User: The target is the PqqD family peptide modification chaperone from Terriglobus albidus, and the binder is a nanobody. Residues are numbered in order along each chain.
Target sequence: MFSAEGGSMSSDSMSPDSMSPDSMTPDSIPQMTPGYRLHPTQDVVLIPEGVLELSGPSRDILLEVDGRRTVREIVHNLAAKYEGADENEMLDDVVALLGRLAERGVLQG
Starting nanobody: EVQLVESGGGLVQPGGSLRLSCVGSGRHILLASYGWYRQAPGQEPEFLARITWDGDTDYADSVKGRFTISRDLAKSTVYLQMDYLKPEDTAVYYCNADNRLLGIDAWGQGTQVTVSS

The predicted pose of the binder on its target:
Amino acid sequence: MFSAEGGSMSSDSMSPDSMSPDSMTPDSIPQMTPGYRLHPTQDVVLIPEGVLELSGPSRDILLEVDGRRTVREIVHNLAAKYEGADENEMLDDVVALLGRLAERGVLQG
Amino acid sequence: EVQLVESGGGLVQPGGSLRLSCVGSGRHILLASYGWYRQAPGQEPEFLARITWDGDTDYADSVKGRFTISRDLAKSTVYLQMDYLKPEDTAVYYCNADNRLLGIDAWGQGTQVTVSS
């Protein structure tokens, strides 16, 4: 038994790390951190101290972030644009990418 | 983890054509940008072409107009069409998948292309 570690066993082994307040999930509603904004044409986020460089599809995904839609809703719209894309695979991918951006302070939600 | 397997290399005469394929599998492969590189013996690797998840492409000047990168998302496959091949194109060709935010930097084992009479 124990301690809040787990829960129970390792099966719900979302260890203490799963308690992170900034963890991104399909039901999260991401929003750009105040004072941060996406550059109109370049793959960068503008911040008060300068720029943060983006990589991969981060700019295209951030264009969908509006503080109103869940990640699941955003992914549903993105998947409609790309023939052949598996929406469930895309959801896992976008959750991971948005989580990394949140760790970098670009997003809250 | 992302795994990549190239195929389609071989022996071809100068002026000929080949189409290389790179089949990807693993997590997060839809968000990666894919590229082709080549390396001849004793030389540094050379970038050739890249395609992003949204279909934008970029080419090295040395191959622009002769090589065409493309993709098929449903098959998780990226292609390199190589036309008007020259002996200087002889090299091992590698596919790469890249997404720095997700920690993806995957390479295949390469496929040999030999342009010779």
């Amino acid at each position: 038994m124990f301690s809040a570690e787990g829960g129970s066993m390792s099966s719900d082994s979302m260890s203490p790390d799963s308690m992170s307040p900034d963890s991104m999930t399909p039901d999260s509603i991401p929003q750009m951190t105040p004072g941060y904004r996406l550059h109109p044409t370049q793959d960068v986020v503008l911040i008060p101290e300068g720029v943060l460089e983006l990589s991969g599809p981060s700019r295209d995904i951030l264009l969908e972030v509006d503080g109103r839609r869940t990640v699941r809703e955003i992914v549903h719209n993105l998947a409609a644009k790309y023939e052949g894309a598996d929406e469930n695979e895309m959801l896992d991918d976008v959750v991971a990418l948005l989580g990394r951006l949140a760790e970098r302070g670009v997003l809250q939600g | 983890e992302v795994q990549l397997v190239e195929s389609g290399g071989g022996l071809v005469q100068p002026g000929g054509s080949l189409r290389l394929s790179c089949v990807g599998s693993g997590r997060h492969i839809l968000l990666a940008s894919y590229g082709w590189y080549r390396q001849a013996p004793g030389q540094e690797p050379e970038f050739l072409a890249r395609i992003t998840w949204d279909g934008d492409t970029d080419y090295a000047d040395s191959v622009k107009g002769r090589f065409t990168i493309s993709r098929d998302l449903a098959k998780s496959t990226v292609y390199l069409q190589m036309d008007y091949l020259k002996p200087e194109d002889t090299a091992v060709y590698y596919c790469n998948a890249d997404n720095r935010l997700l920690g993806i930097d995957a390479w295949g084992q390469g496929t040999q292309v030999t342009v010779s009479s």
Structures and outcomes alike are computed here, and no binding has been measured. What does Ile29Arg do, in CDR1 of the nanobody?

Reply: The modelled interaction gets stronger, so Arg29 is carried forward. Ile29 makes only slight contact with the target's Asp93, whereas Arg29 forms a salt bridge with the target's Glu89. Nearby, the binder's Arg27 gains a salt bridge with the target's Asp92, and the backbone of Leu30 hydrogen-bonds to Asp93. A likely reason is charge: this side of the target is acidic, and the new side chain is positive.

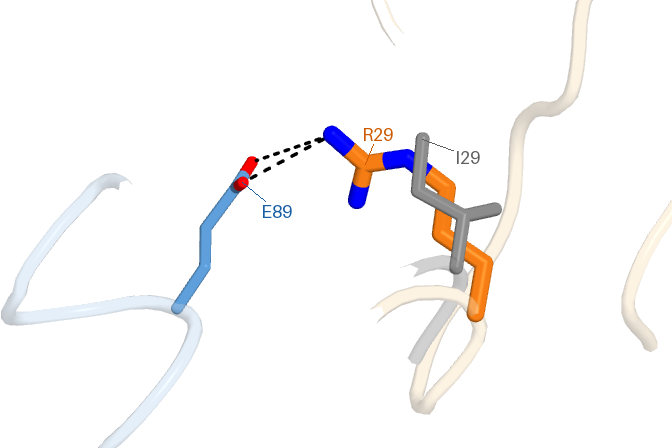
Ile29Arg in close-up, with the old side chain gray, the new one orange and the target's Glu89 blue. Here and below, any dashes link polar atoms that lie close in one sampled model; the text counts only contacts that most of the models share.

User: With Arg29 in place, what about Leu101Gly in CDR3?

Reply: The modelled interaction stays about the same, and Leu101 is kept. Leu101 touches the target's own Leu101, and its backbone hydrogen-bonds to the target's Arg100. Gly101 gives up the side chain but keeps that backbone bond and adds another to Ser55. Elsewhere, the binder's Leu31 loses contact with the target's Val94 and Leu97, while His28 and Leu30 gain contacts. These gains and losses may roughly cancel.

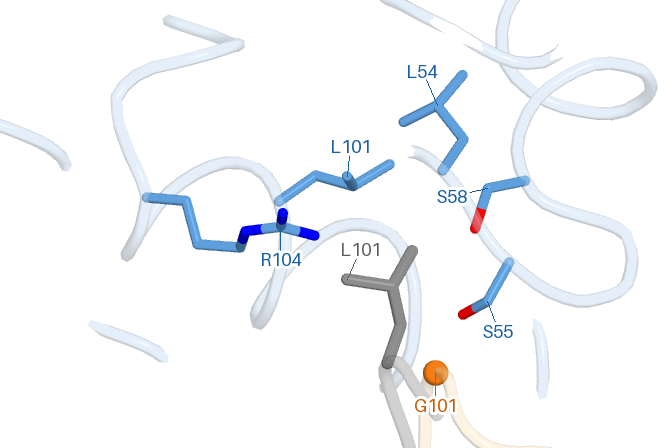
Leu101Gly in close-up, with the target's Leu54, Ser55, Ser58, Leu101 and Arg104.

User: And Leu31Arg, back in CDR1?

Reply: It makes the modelled interaction far weaker, so Leu31 stays. In the best design so far, Leu31 lies against the target's Pro57, Asp93, Val94 and Leu97. The variant is not placed reliably on the target, so its own contacts can't be read. The probable problem is a charged side chain where a greasy one had mostly apolar neighbours; having Asp93 close by evidently doesn't make up for that.

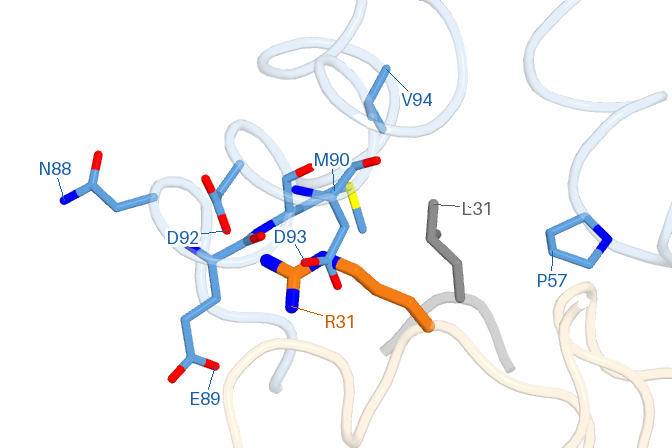
Leu31Arg laid onto the earlier design's pose, with the target's Pro57, Asn88, Glu89, Met90, Asp92, Asp93 and Val94.

User: What happens with Asn99Lys in CDR3?

Reply: Again the modelled interaction becomes far weaker, and Asn99 is retained. Its side chain hydrogen-bonds to the target's Ser55. With Lys99 the prediction settles on no dependable binding pose. Lysine is longer and carries a charge, which may not suit this spot, but one lost hydrogen bond hardly accounts for so large a drop.

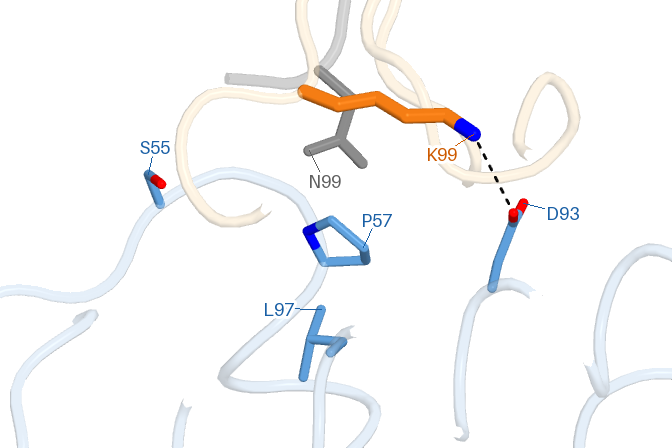
Asn99Lys in close-up, with the target's Ser55, Pro57, Asp93 and Leu97.

User: Suppose two mutations are made together: Arg29Leu in CDR1 and Gly103Asp in CDR3.

Reply: Together they strengthen the modelled interaction, and both go into the best design so far. Leu29 gives up the salt bridge with the target's Glu89 and makes only light contact with Asp93. Asp103 forms a salt bridge with the target's Arg100, where Gly103 had little contact. The binder's Leu30 now touches Glu89, and framework Ala74 meets Gly84 with a backbone hydrogen bond. Opposite charges at Arg100 may help, but this variant alone can't divide the credit.

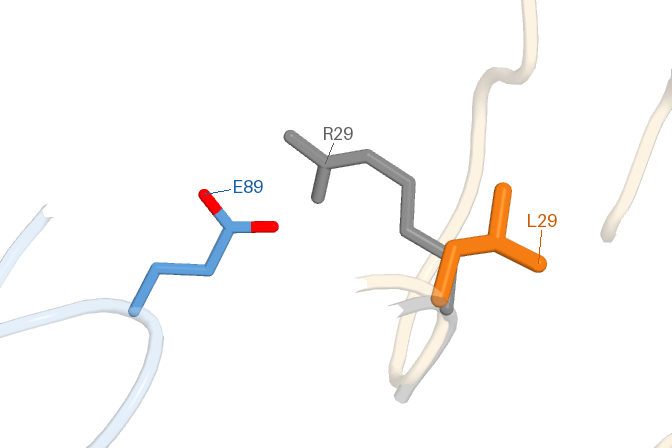
The Arg29Leu site in close-up, with the target's Glu89.

User: From that design, how does Leu102Phe in CDR3 fare?

Reply: There is no real change in the modelled interaction, so Leu102 remains. Leu102 rests on the target's Ala96 and Leu97; Phe102 keeps Ala96, swaps Leu97 for Asp93 and Arg100, and remains in contact with the helix. Some contacts disappear elsewhere, including the salt bridge between the binder's Arg27 and the target's Asp92. The aromatic ring seems to be an acceptable substitute on this surface, without adding anything clear.

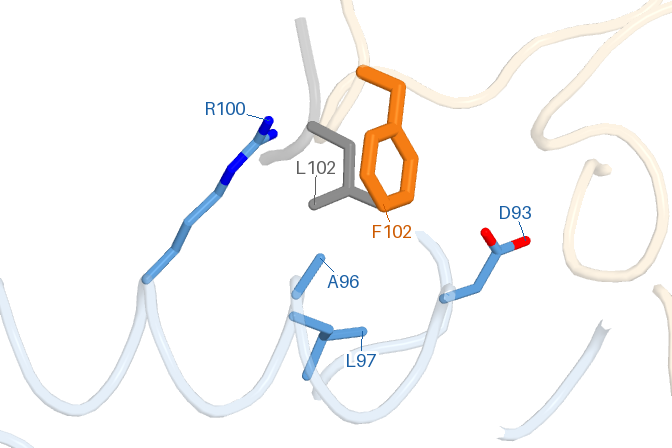
Leu102Phe in close-up, with the target's Asp93, Ala96, Leu97 and Arg100.

User: Now a pair in CDR3: Arg100Lys with Asp103Gly.

Reply: The modelled interaction is about as strong as before, and neither mutation is adopted. The binder's Arg100 only grazes the target's Ser55, and Lys100 has no lasting contact. Gly103 gives up the salt bridge that Asp103 makes with the target's Arg100. Losing that bridge without a clear penalty suggests it contributes modestly, although the change at position 100 could be masking a cost.

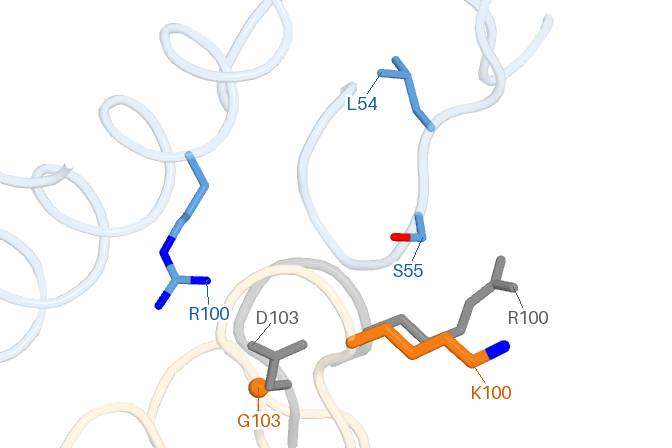
Arg100Lys and Asp103Gly in close-up, with the target's Leu54, Ser55 and Arg100.

User: What about Leu101Val, also in CDR3?

Reply: This variant has a weaker modelled interaction, so Leu101 stays. Leu101 touches the target's Leu97, Arg100 and Leu101. Val101 keeps the last two, along with the backbone hydrogen bond to Arg100, but no longer reaches Leu97. The shorter side chain could be to blame, yet glycine at this position made little difference in an earlier design, so size alone doesn't explain the result.

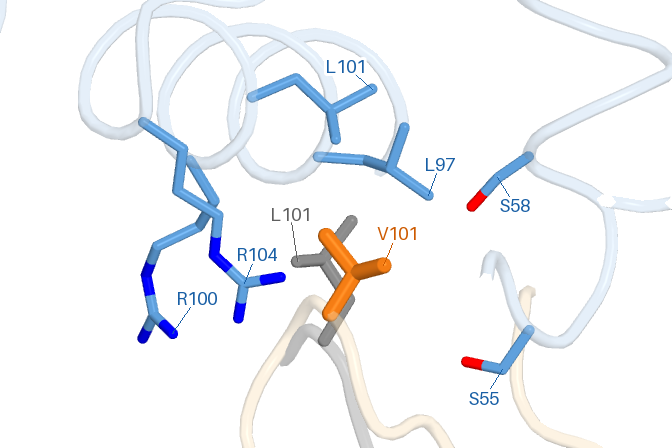
Leu101Val in close-up, with the target's Ser55, Ser58, Leu97, Arg100, Leu101 and Arg104.

User: And Arg27Met in CDR1?

Reply: The modelled interaction weakens, and Arg27 is kept. Arg27 holds a salt bridge with the target's Asp92, while Met27 finds no stable partner. The contacts between the binder's Ala74 and the target's Gly84 vanish too. Most likely, an uncharged side chain can't replace a positive one facing an acidic residue.

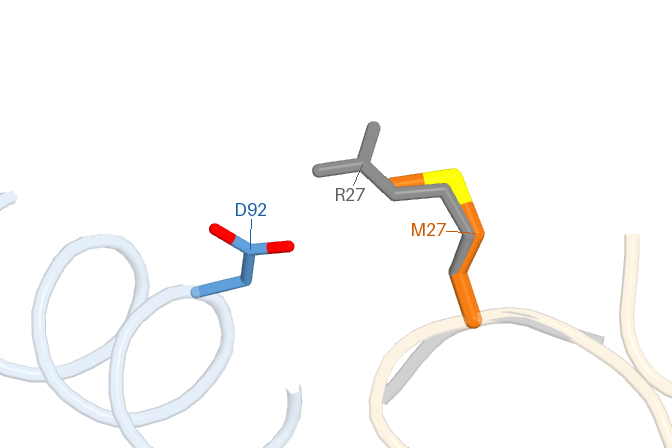
Arg27Met in close-up, with the target's Asp92.

User: How does Leu30Tyr, its CDR1 neighbour, turn out?

Reply: Weaker, in the modelled interaction, so Leu30 stays in the best design so far. This is despite a fuller set of local contacts: Tyr30 still touches the target's Glu89 and Met90, adds Ala85, and makes a side-chain hydrogen bond to the backbone of Asp86. Meanwhile the binder's His28, Leu73 and Ala74 each lose a contact. The bulkier ring may disturb its surroundings, but the contacts don't settle the matter.

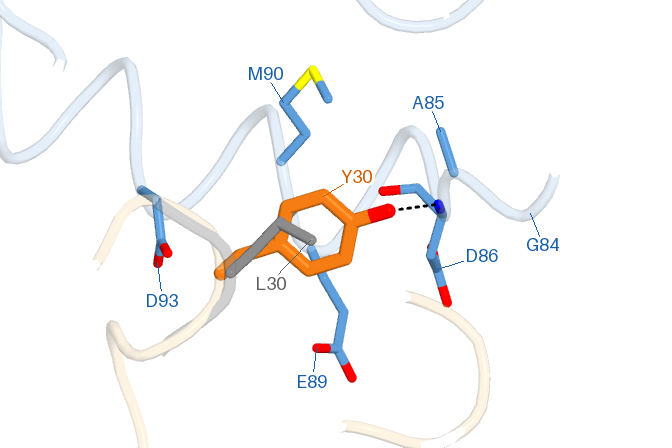
Leu30Tyr in close-up, with the target's Gly84, Ala85, Asp86, Glu89, Met90 and Asp93.

User: What if CDR2 carries Asp54Gly?

Reply: The modelled interaction hardly moves, and Asp54 remains. Asp54 touches the target's Tyr82 but sits near Asp60, which is also negative. Gly54 removes that clash of charges and, with it, most of the contact with Tyr82. One effect may offset the other.

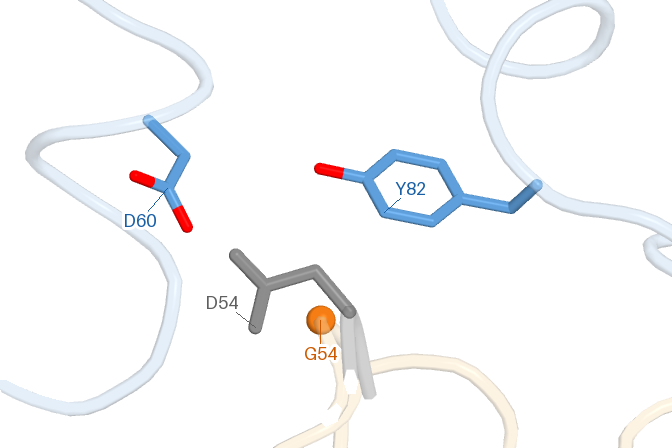
Asp54Gly in close-up, with the target's Asp60 and Tyr82.

User: Next, two CDR1 mutations at once: His28Tyr and Leu31Lys.

Reply: The modelled interaction is far weaker with this pair, so His28 and Leu31 are both kept. His28 contacts the target's Asp92 and Asp93 and hydrogen-bonds to Asp93; Leu31 lies against Pro57, Asp93 and Val94. The variant has no trustworthy pose. Lys31 again puts a charge in a largely apolar spot, as Arg31 did, which may be the main fault, but the share due to Tyr28 is unknown.

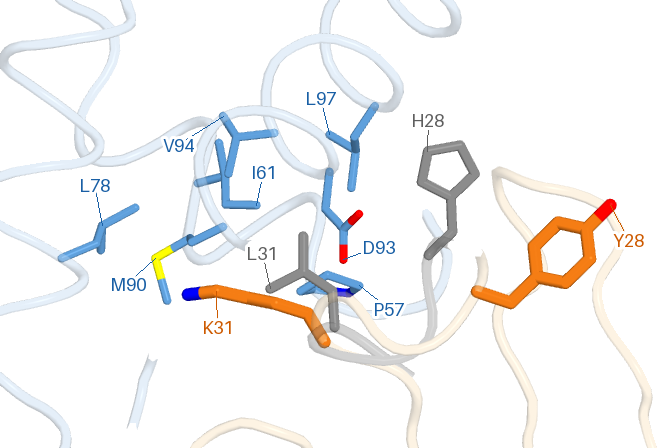
His28Tyr and Leu31Lys laid onto the earlier design's pose, with the target's Pro57, Ile61, Leu78, Met90, Asp93, Val94 and Leu97.

User: And in CDR3, Asn99Ser together with Asp103Thr?

Reply: That variant's modelled interaction is weaker, and neither mutation is carried forward. Asn99 makes slight contact with the target's Pro57, which Ser99 loses. Thr103 has no charge to pair with the target's Arg100, so the salt bridge from Asp103 is gone and only a faint contact is left. Either loss could matter, and the pair doesn't separate them.

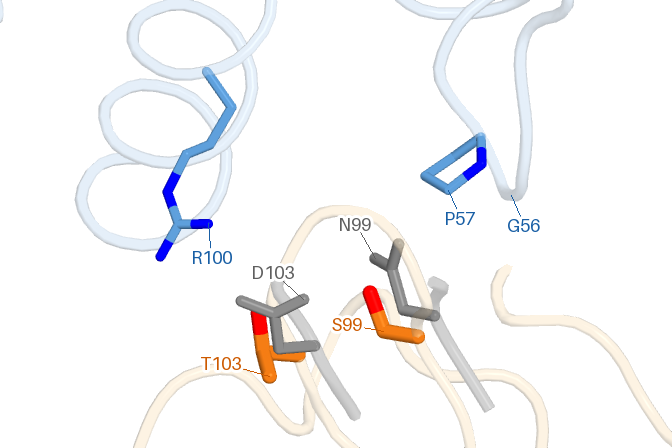
Asn99Ser and Asp103Thr in close-up, with the target's Gly56, Pro57 and Arg100.

User: Returning to CDR2, what does Asp54Arg do?

Reply: It strengthens the modelled interaction, and Arg54 joins the best design so far. Asp54 sat near the target's like-charged Asp60; Arg54 forms a salt bridge with it instead, and also touches and hydrogen-bonds to Tyr82. The binder's Trp53 gains contact with Asp60 as well. Turning a repulsion into an attraction is the probable reason, and it fits with glycine, which offers neither, making little difference.

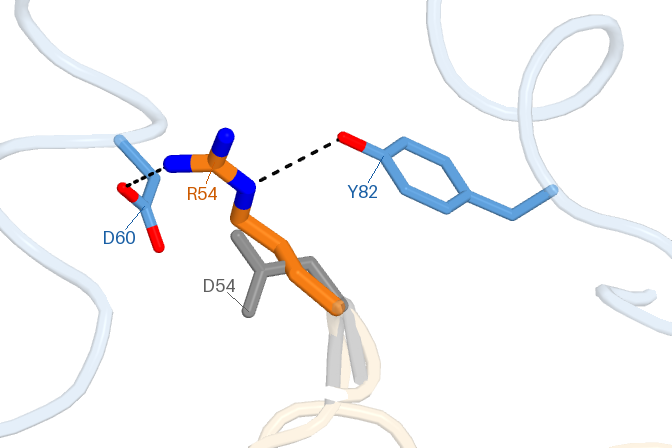
Asp54Arg in close-up, with the target's Asp60 and Tyr82.

User: With Arg54 present, does Leu102Phe behave any differently?

Reply: No, the modelled interaction is again about the same, and Leu102 stays. Phe102 covers the same target residues as Leu102, Ala96 and Leu97. Around it, the binder's Trp53 trades Pro57 for Leu78, while His28 and Leu30 each lose a contact with Asp93. Either greasy side chain appears to suit this patch.

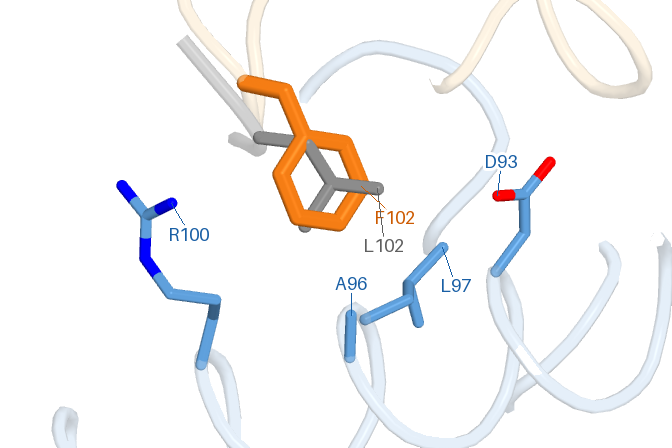
Leu102Phe in the Arg54 design, with the target's Asp93, Ala96, Leu97 and Arg100.

User: And Leu29Arg, which puts arginine back in CDR1?

Reply: Here the modelled interaction gets weaker, so Leu29 is kept. Arg29 does regain its salt bridge with the target's Glu89, in place of Leu29's light contact with Asp93. However, the binder's Leu30 no longer touches Glu89, and Arg54 loses its hydrogen bond to Tyr82. Those losses may outweigh the gain; a salt bridge by itself evidently doesn't guarantee improvement.

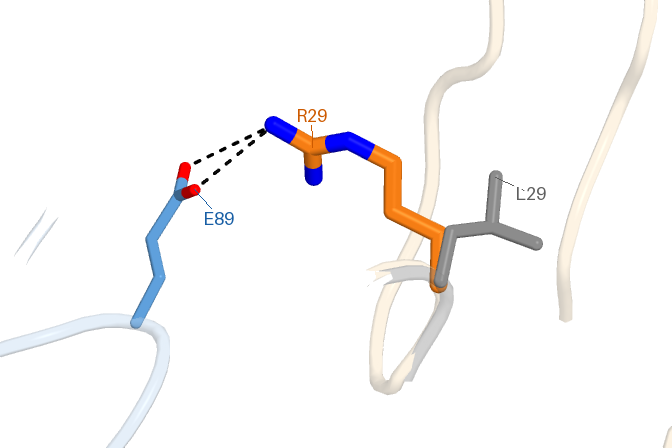
Leu29Arg in close-up, with the target's Glu89.

User: Which design comes out best, and what does this target want from a binder?

Reply: The best is the design with Leu29, Arg54 and Asp103. Its modelled interaction is far stronger than the starting nanobody's, though the predicted interface is only moderately confident.
Final nanobody: EVQLVESGGGLVQPGGSLRLSCVGSGRHLLLASYGWYRQAPGQEPEFLARITWRGDTDYADSVKGRFTISRDLAKSTVYLQMDYLKPEDTAVYYCNADNRLLDIDAWGQGTQVTVSS

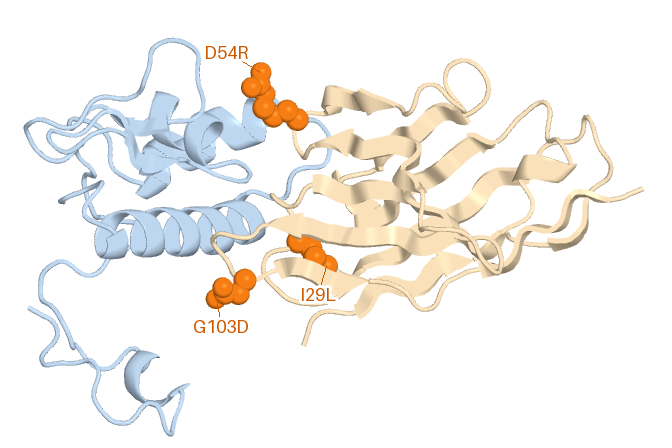
The whole final complex, with the target pale blue, the binder pale orange and the side chains that differ from the start shown as orange spheres.

User: So what should a designer take from it?

Reply: The predictions favor positive side chains facing the target's acids: Arg27 toward Asp92 and Arg54 toward Asp60. An acidic residue at position 54 is best avoided. Position 29 is subtler: arginine improves on the original isoleucine, but leucine is favored over arginine in the final design.

Between the charged spots, the interface wants greasy side chains. Leu31 lies against Pro57 and Val94, and the variants with arginine or lysine there fare very badly, though the lysine came with another mutation. Leu30 is preferred to tyrosine, and position 102 accepts leucine or phenylalanine on Ala96 and Leu97. At position 101 leucine beats valine, but the neutral glycine result leaves its importance uncertain. His28 and Trp53 make several contacts, yet neither has been tested alone.

At position 99, asparagine is favored and lysine is one to avoid. Asp103 suits the target's Arg100, but it was only ever changed alongside another residue, so its own value remains open.